# Substitutions in a minibinder against an archaeal 4'-phosphopantetheinyl transferase domain protein

An arginine in a loop marks one end of the binding site on the target, a 4'-phosphopantetheinyl transferase domain-containing protein from a Thorarchaeota archaeon. Much of the remaining site consists of strands rich in small and hydrophobic residues. The starting design was a three-helix minibinder of 84 residues. All structures and binding effects described here came from computation rather than measurement.

Target sequence: MTDEASNGTGEMNLNVGVDIIDIDRFRGVKREAPFIKRTYSPRELDYCYGYSDPAPHLAATFAGKEAVVKSIGTKHGTLLGSIEILRNGDGAPYVCVNGVESDEIKVSLSHSRNHAVAVAATVSSLSKSGKEYIQGILDSNALELLPNE

Starting binder sequence: NTFREQLREMFEYLMEYLEKGKAPKSAIESIDEAIKMLEKFVKKLDKEIEDDEEDKEELISLKVKVNFMIEFLKKIKEAAKKKQ

Structure prediction before any mutation:
């Protein structure tokens, strides 16, 4: 069944993807390793290998890429190298696809010493009113469920 | 504070979408698969915590975060079912 009645929103899609990665897979892996060079962008590697222990960050980034690929749903052939999981000045992750920052894909990362978890969500473009609505919700306490550290 | 901000942004993004549009069947299916994966992971964490490993407190902290992810996804699923 097509959603022809919602012409103003056309191809509105919502998908969620999750991935969970064992960090041990990345311990001691050199930046020059073929898998690393094939899978990560130079910007991602600058971030990850800037840490004294890059393994948790490599794993979290990889989990993010996998979660994003799952969340875009209709592009199961998408190469992990074309998806970048980058961090802004506050450390918050954001997604670039083929070098272009995506406003439609959101990702959340977390890790412990041994596990990395990522959740990604993809939605078609937001309207101006949608962005204003999100700002209004930020002032609510509906999302005070998680500890702040 | 990045984990809380990431999850908040994702929750708000999904809720705004659901208030303005319809939830396709594929959205509910993707949420179900995500919940299933996370719940399986919680069971794995429970076994690792039970084995009294040196990372016990860190594993418990991660479990709390994963359970919050599950609860957010369940709330999104409920909202999506109302919009079918």
């Amino acid at each position: 069944m097509t959603d022809e009645a919602s012409n103003g929103t056309g191809e509105m899609n919502l998908n969620v993807g999750v991935d969970i990665i064992d960090i041990d897979r990345f311990r001691g892996v050199k930046r020059e390793a073929p898998f690393i060079k094939r899978t990560y962008s130079p910007r991602e590697l600058d971030y990850c290998y800037g840490y004294s222990d890059p393994a948790p960050h490599l794993a979290a980034t990889f989990a993010g890429k996998e979660a994003v690929v799952k969340s875009i749903g209709t592009k199961h052939g998408t190469l992990l190298g074309s998806i970048e999981i980058l961090r802004n000045g506050d450390g918050a992750p954001y997604v670039c696809v083929n070098g272009v920052e995506s406003d439609e894909i959101k990702v959340s990362l977390s890790h412990s010493r041994n596990h990395a978890v990522a959740v990604a969500a993809t939605v078609s473009s937001l309207s101006k009113s949608g962005k204003e609505y999100i700002q209004g919700i930020l002032d609510s306490n509906a999302l005070e469920l998680l500890p702040n550290e | 504070n990045t984990f809380r901000e990431q999850l908040r942004e994702m929750f708000e993004y999904l809720m705004e979408y659901l208030e303005k549009g319809k939830a396709p069947k594929s959205a509910i299916e993707s949420i179900d698969e995500a919940i299933k994966m996370l719940e399986k992971f919680v069971k794995k964490l429970d076994k690792e915590i039970e084995d009294d490993e040196e990372d016990k407190e860190e594993l418990i902290s991660l479990k709390v975060k994963v359970n919050f992810m599950i609860e957010f996804l369940k709330k999104i699923k409920e909202a999506a079912k109302k919009k079918q």

Each variant carried substitutions in the binder and was compared with the running best, initially the starting design.

## 1. T2L+E19W

Binder Thr2, in the N-terminal loop, had no steady contact, while Glu19 in helix 1 rested on target Tyr133. The variant's predicted grip was looser than before. Leu2 reached target Gly91 and Ala92, but Trp19 only grazed Tyr133. The weakened tyrosine contact may have outweighed the gain, although neither substitution was tested alone.

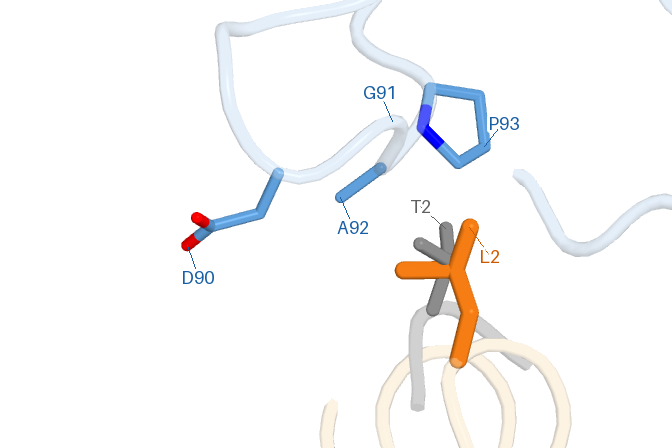
T2L near target Asp90, Gly91, Ala92 and Pro93, with the old side chain gray, the new one orange and target residues blue. Dashes in these pictures mark polar contacts in a single prediction; the text goes by what most predictions agree on, which may be fewer bonds.

## 2. E58L

Binder Glu58, in helix 3, lay against target Ser112 and Arg113 and hydrogen-bonded to the Arg113 backbone. The predicted effect of E58L on binding was strongly unfavorable. Leu58 hardly reached either residue. A leucine side chain cannot form hydrogen bonds, which probably made it a poor partner for this polar loop.

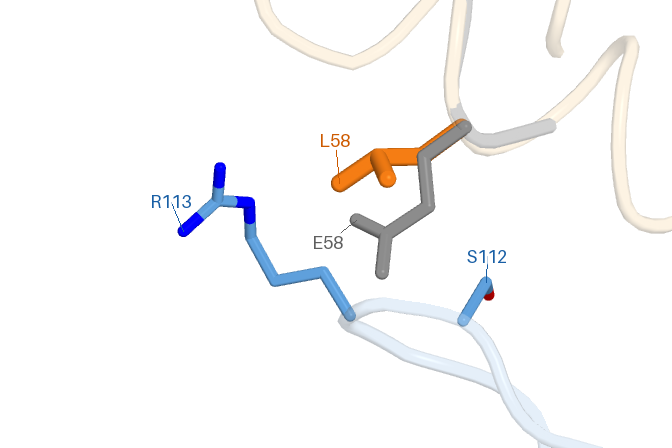
E58L beside target Ser112 and Arg113, with the old binder overlaid on the new pose.

## 3. Y17H+E58Q

Binder Tyr17, in helix 1, contacted target Met12, Leu14 and Val123 and hydrogen-bonded to the Met12 backbone; Glu58 held the Arg113 loop. With both replaced, the target was predicted to be engaged about as well as by the running best, which was retained. His17 lost the tyrosine's contacts, but binder Leu18 and Pro24 now met Met12. Gln58 kept the bond to the Arg113 backbone, suggesting that hydrogen bonding mattered more here than charge.

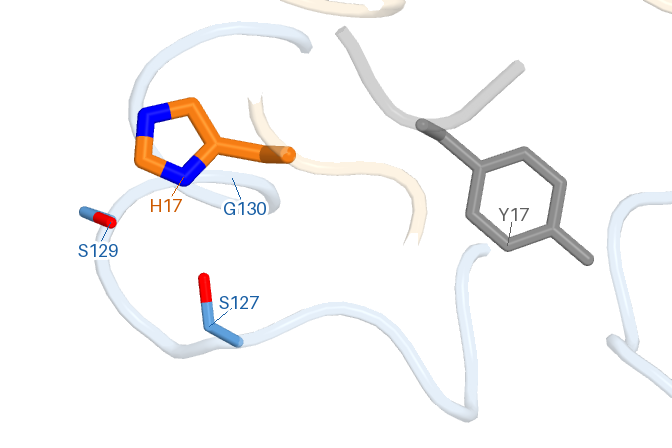
Y17H near target Ser127, Ser129 and Gly130, with the old binder overlaid on the new pose.

## 4. Q6Y+A34K

Binder Gln6, in helix 1, hydrogen-bonded to target Ser108 and the Leu109 backbone, and Ala34 in helix 2 sat on target Val18. The modelled grip was far looser than before. Tyr6 touched target Ala92, Pro93 and Ser108 without hydrogen bonding. Lys34 spread along Val16, Gly17 and Val18, and binder Ser30 lost its bond to the Val16 backbone. Either larger side chain could have disrupted the polar contacts.

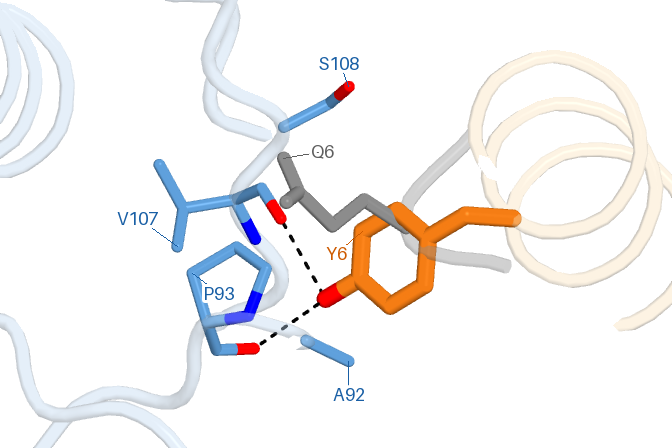
Q6Y among target Ala92, Pro93, Val107 and Ser108, with the old binder overlaid on the new pose.

## 5. I76L

Binder Ile76, in helix 3, had no steady target contact. The prediction for I76L was favorable, and the variant became the running best. Leu76 brushed target Leu14 and Val16 in a shifted pose, while several helix 1 contacts disappeared. Leucine generally suits helices better than isoleucine, but the contacts alone did not explain the gain.

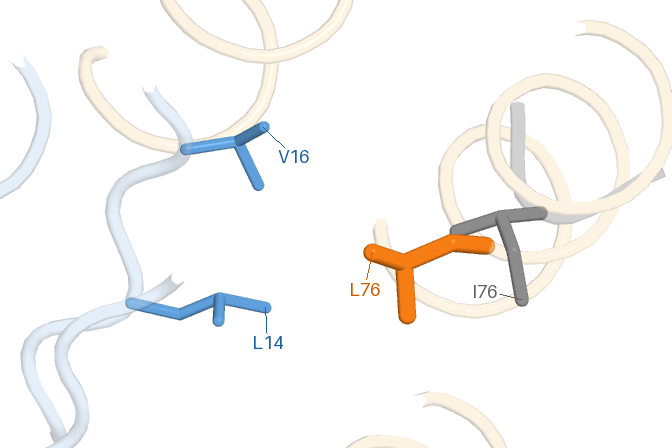
I76L beside target Leu14 and Val16.

## 6. P24S

Binder Pro24, in the loop before helix 2, lightly touched target Met12 and Asn13. With P24S in place, predicted engagement roughly matched the running best, and the substitution was not kept. The pose shifted and Ser24 only skimmed Asn13, so this peripheral position apparently contributed little.

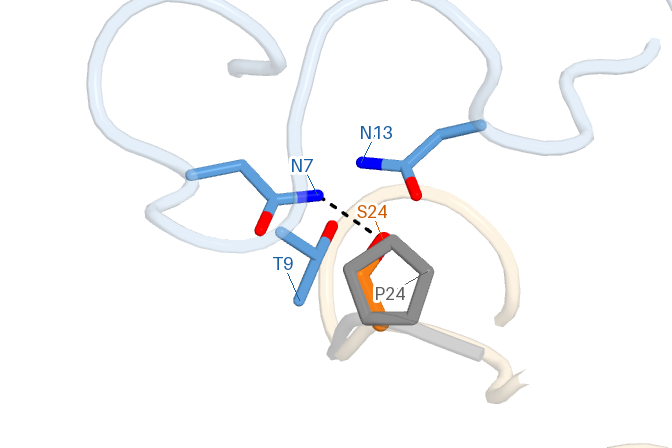
P24S near target Asn7, Thr9 and Asn13, with the old binder overlaid on the new pose.

## 7. L76Q+K83L

Binder Leu76 grazed target Leu14 and Val16, while Lys83, at the end of helix 3, had no steady contact. The predicted grip was much looser, and the variant could not be placed reliably on the target. A polar glutamine may have suited that hydrophobic patch poorly, but K83L could also have contributed.

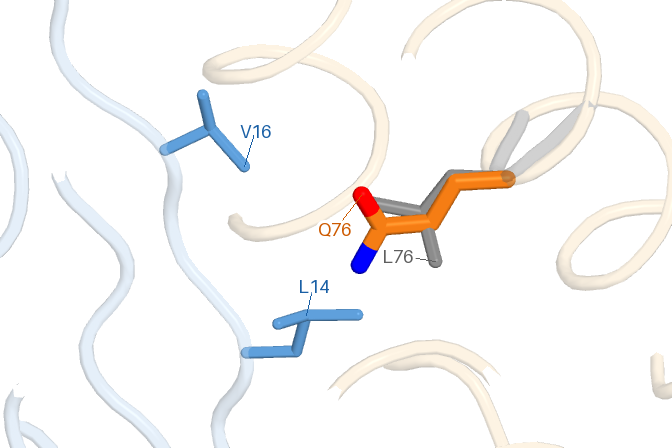
L76Q near target Leu14 and Val16, with the variant overlaid on the earlier design's pose.

## 8. M10I

Binder Met10, in helix 1, lay across target Lys106, Val119, Ala120 and Ala121. The computed effect of M10I was strongly unfavorable. The pose moved, and Ile10 contacted only Lys106 and Val107. The shorter, branched side chain probably lacked methionine's reach and flexibility across neighboring strands.

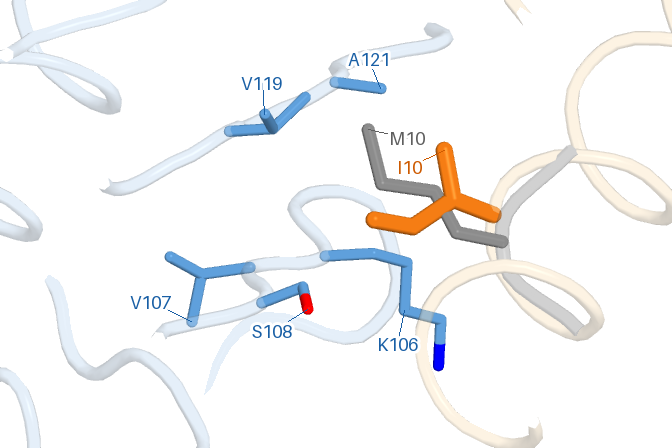
M10I among target Lys106, Val107, Ser108, Val119 and Ala121, with the old binder overlaid on the new pose.

## 9. A34R

Binder Ala34 sat against target Val18. With A34R in place, the target was predicted to be engaged far worse than by the running best. In a shifted pose, Arg34 touched Gly17 and Val18 and hydrogen-bonded to the Val16 backbone, while binder Ser30 lost its own bond there. The same loss had accompanied Lys34, suggesting that long, positively charged side chains fit poorly where helix 2 meets this strand.

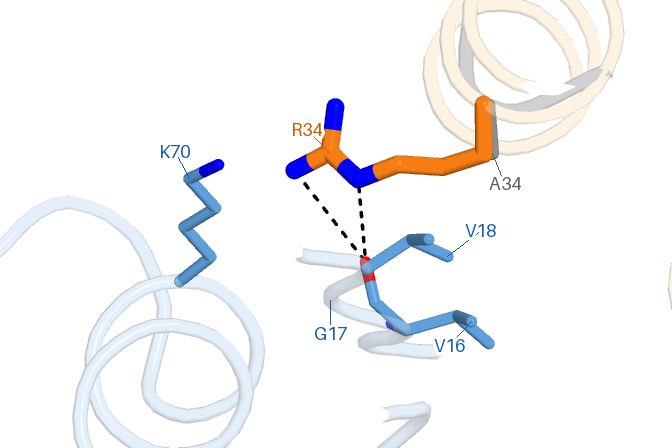
A34R near target Val16, Gly17, Val18 and Lys70, with the old binder overlaid on the new pose.

## 10. L7Y+S30A

Binder Leu7, in helix 1, just reached target Ser108. Ser30, in helix 2, contacted target Asn15 and Val16 and hydrogen-bonded to the Val16 backbone. The modelled grip was looser than before. Tyr7 found no steady partner, and Ala30 made only faint contact. Removal of the serine hydroxyl was a plausible cause, though it was not isolated.

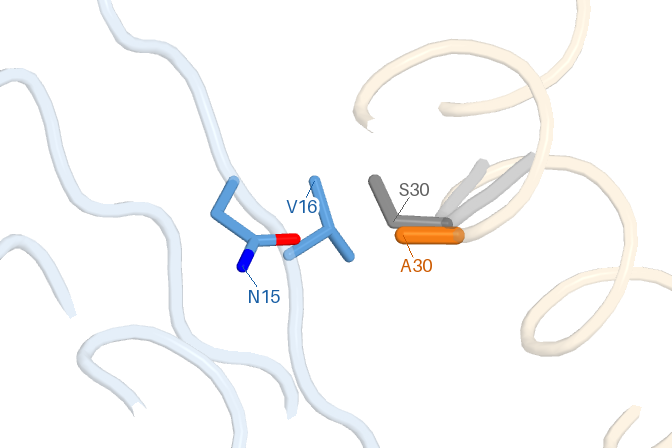
S30A beside target Asn15 and Val16, with the old binder overlaid on the new pose.

## 11. F3V+Q6N

In helix 1 of the binder, Phe3 rested on target Ser110, and Gln6 now only brushed Pro93, Ser108 and Leu109. The pair's predicted effect was favorable, and both were carried forward. Val3 made slight contact, while Asn6 hydrogen-bonded to Ser108. Binder Leu7, Met10 and Lys65 gained contacts with target Ser108, Val107 and Ser110, respectively. Together, the smaller side chains may have let the binder settle against this strand.

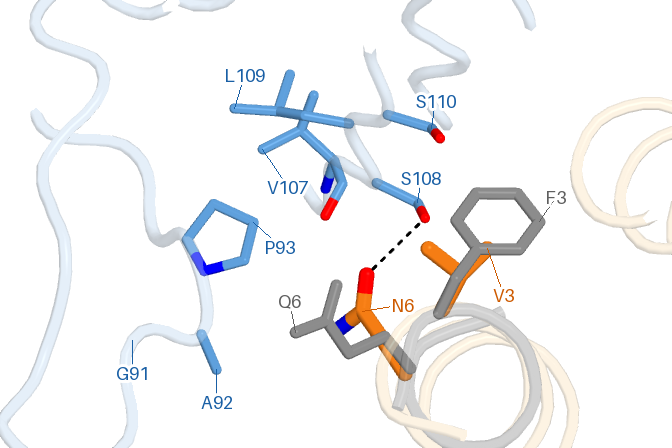
Q6N and F3V near target Gly91 to Pro93 and Val107 to Ser110.

## 12. I31V+L62V

Binder Ile31, in helix 2, contacted target Val16, and Leu62 in helix 3 covered target Ser110, His111, Ser112 and His115. With both shortened to valine, predicted engagement was far worse, and no reliable pose emerged. Lost hydrophobic volume may have weakened the interface or the helical bundle; the individual effects remained unresolved.

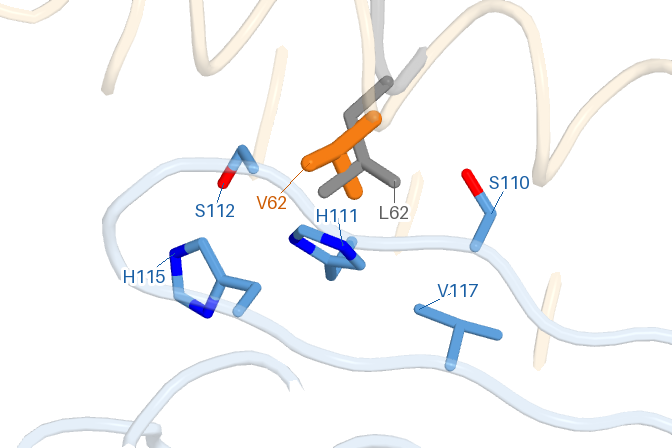
L62V near target Ser110, His111, Ser112, His115 and Val117, with the variant overlaid on the earlier design's pose.

## 13. N6Y+I31Y

Binder Asn6 hydrogen-bonded to target Ser108, and Ile31 lay on target Val16. The computed grip was looser than before. Tyr31 kept the Val16 contact and bonded to the target's Leu14 backbone, but the pose shifted and Tyr6 had no steady partner. Both Tyr6 variants had lost the Ser108 bond, a possible shared cause.

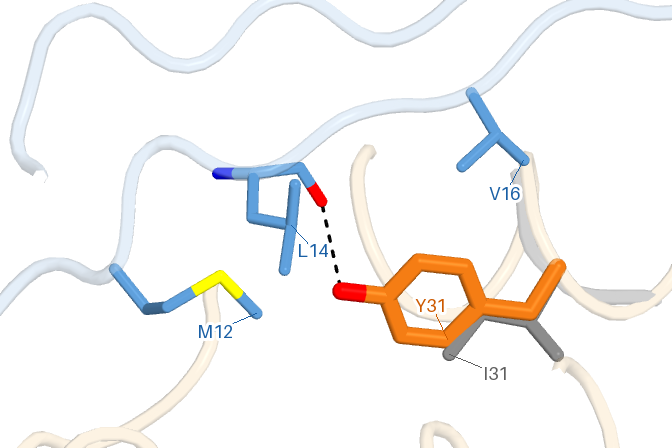
I31Y near target Met12, Leu14 and Val16, with the old binder overlaid on the new pose.

## 14. N1Q+L59N

Binder Asn1, at the N-terminus, had no steady contact, and Leu59 in helix 3 skimmed target Ser112 and His115. The prediction was favorable, making this the running best. Gln1 met target Ala92 and formed a backbone-to-backbone hydrogen bond with Asp90, while Asn59 remained marginal. Binder Lys22 paired backbones with target Met12, and Leu62 and Val66 reached target Val117. These dispersed gains suggested better overall seating, attributable to neither substitution alone.

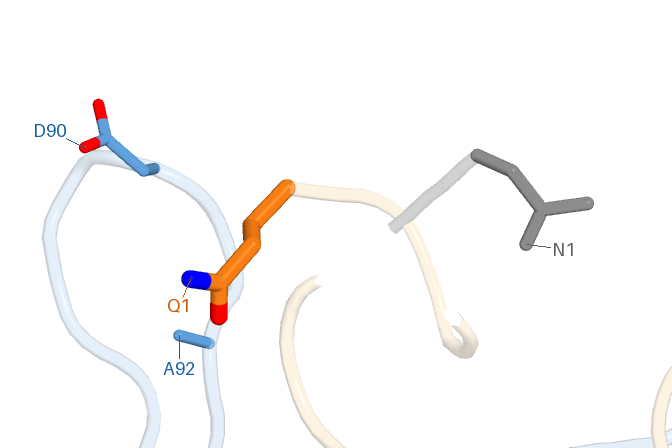
N1Q beside target Asp90 and Ala92, with the old binder overlaid on the new pose.

## 15. K44I

Binder Lys44, in helix 2, lightly touched target Asp22 and His115. With K44I in place, predicted engagement was about equal to the running best, which stayed. Ile44 had no steady contact, and binder Phe41, Leu62 and Val66 lost touch with target Val117. Why those losses cost so little was unclear.

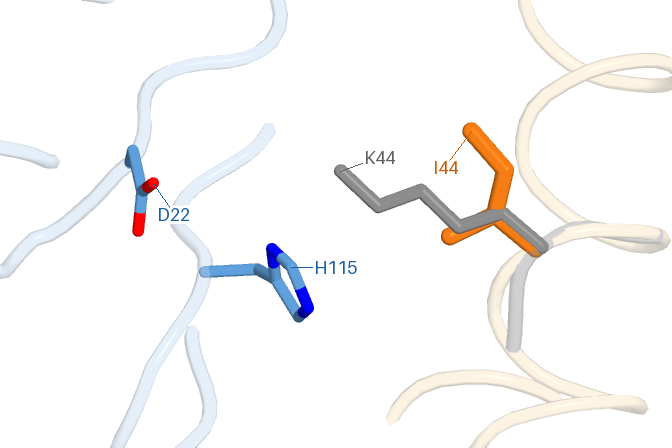
K44I near target Asp22 and His115.

## 16. E58D

Binder Glu58 formed a salt bridge with target Arg113 and a hydrogen bond to its backbone. The modelled grip of E58D was no tighter or looser, and glutamate was retained. Asp58 lost the salt bridge but kept the backbone bond and contacted Ser112 and Arg113. Alongside the glutamine and leucine variants, this pointed to the hydrogen bond as the important feature.

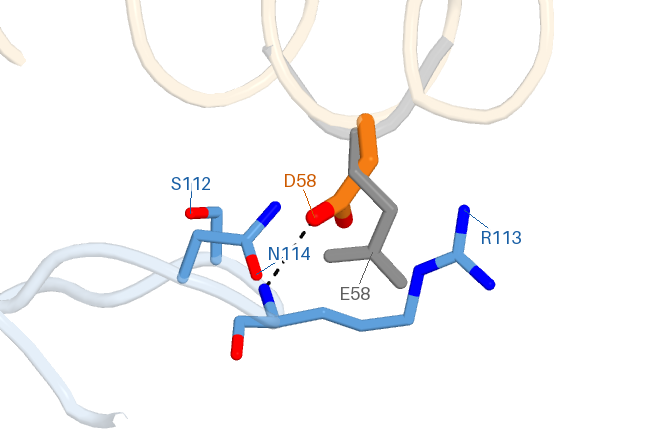
E58D beside target Ser112, Arg113 and Asn114.

## 17. V66F+L76W

In helix 3 of the binder, Val66 contacted target Val117 and Leu76 contacted target Leu14. The predicted effect was strongly unfavorable. Phe66 additionally reached target Ile20 and Trp76 reached Val16, but the pose shifted, and binder Gln1 and Asn6 lost their hydrogen bonds. The added bulk probably displaced the binder.

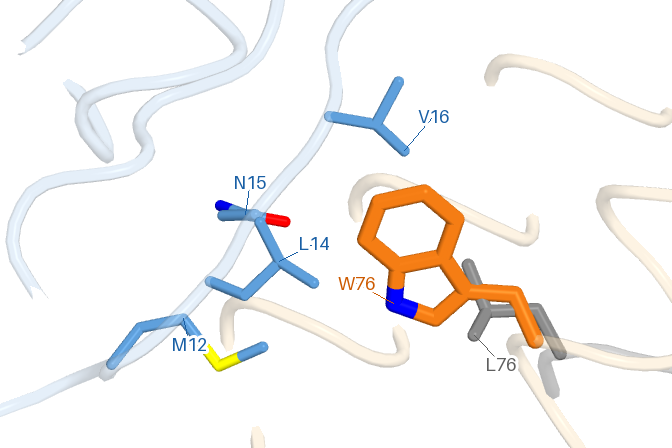
L76W near target Met12, Leu14, Asn15 and Val16, with the old binder overlaid on the new pose.

## 18. M10R+E48R

Binder Met10 lay on target Lys106, Val107 and Ser108, and Glu48 in helix 2 hydrogen-bonded to target His115. With both arginines in place, predicted engagement was far worse. Arg10 had no steady contact, Arg48 touched His115 without the bond, and the shifted pose lost the Gln1 and Asn6 hydrogen bonds. Positive charge near target Lys106 or the Arg113 loop may have been responsible.

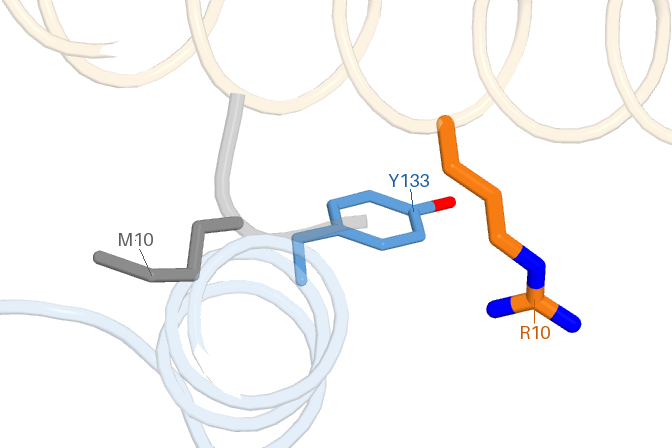
M10R near target Tyr133, with the old binder overlaid on the new pose.

## 19. L18F

Binder Leu18, in helix 1, rested on target Met12. The computed grip of L18F was far looser than before. Phe18 contacted both Met12 and Leu14 of the target, but binder Asn6 lost Ser108. The larger ring may have nudged helix 1 enough to disturb that distant contact.

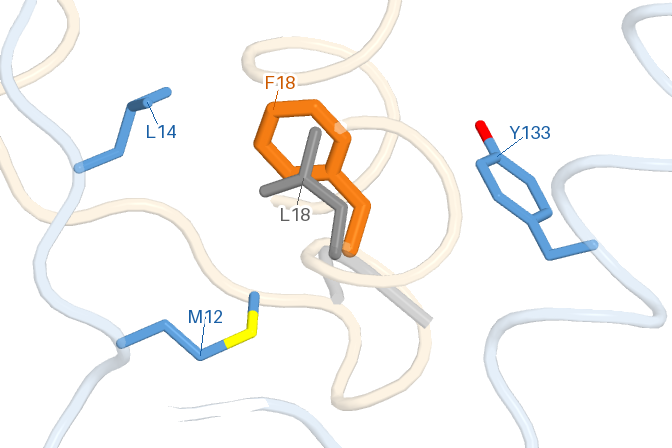
L18F near target Met12, Leu14 and Tyr133, with the old binder overlaid on the new pose.

## Final design and target preferences

The best design was variant 14, carrying N1Q+F3V+Q6N+L59N+I76L. It was predicted to bind far better than the starting design, with a confidently modelled interface.

Final binder sequence: QTVRENLREMFEYLMEYLEKGKAPKSAIESIDEAIKMLEKFVKKLDKEIEDDEEDKEENISLKVKVNFMIEFLKKLKEAAKKKQ

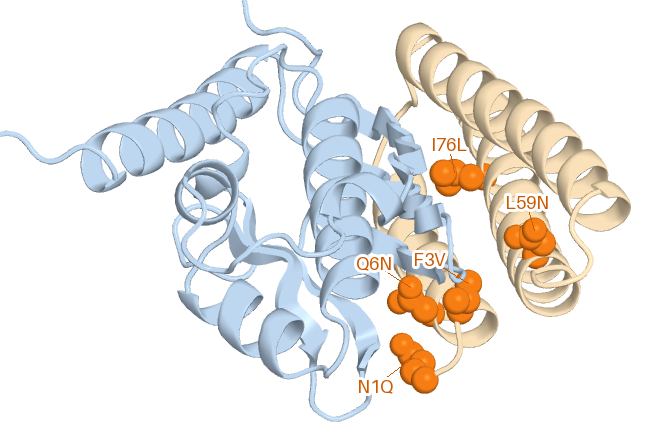
The final complex, with the target pale blue, the binder pale orange and side chains that differ from the start as orange spheres.

The predictions favored close hydrophobic packing on the target's strands. This meant flexible Met10 across target Lys106 to Ser108, small Ala34 against Val18, and aliphatic Leu18, Ile31, Leu62 and Leu76 at Met12, Val16, Val117 and Leu14, respectively. Binder Leu14, Met37, Leu38, Phe41, Met69 and Leu73 completed this surface but were never varied.

Around it, the favored designs placed polar partners: Asn6 at target Ser108, Ser30 at the Val16 backbone, Glu48 at His115, and a hydrogen-bonding residue at position 58 for the Arg113 backbone. Support for the first three came from combined substitutions and was less certain.

The predictions argued against branching at binder position 10, long basic side chains at 34, leucine at 58 and phenylalanine at 18. Less directly, they disfavored aromatic bulk at 6, 66 and 76, and shortening 31 and 62 together. Larger side chains that gained local contacts while costing hydrogen bonds elsewhere were repeatedly predicted to weaken binding.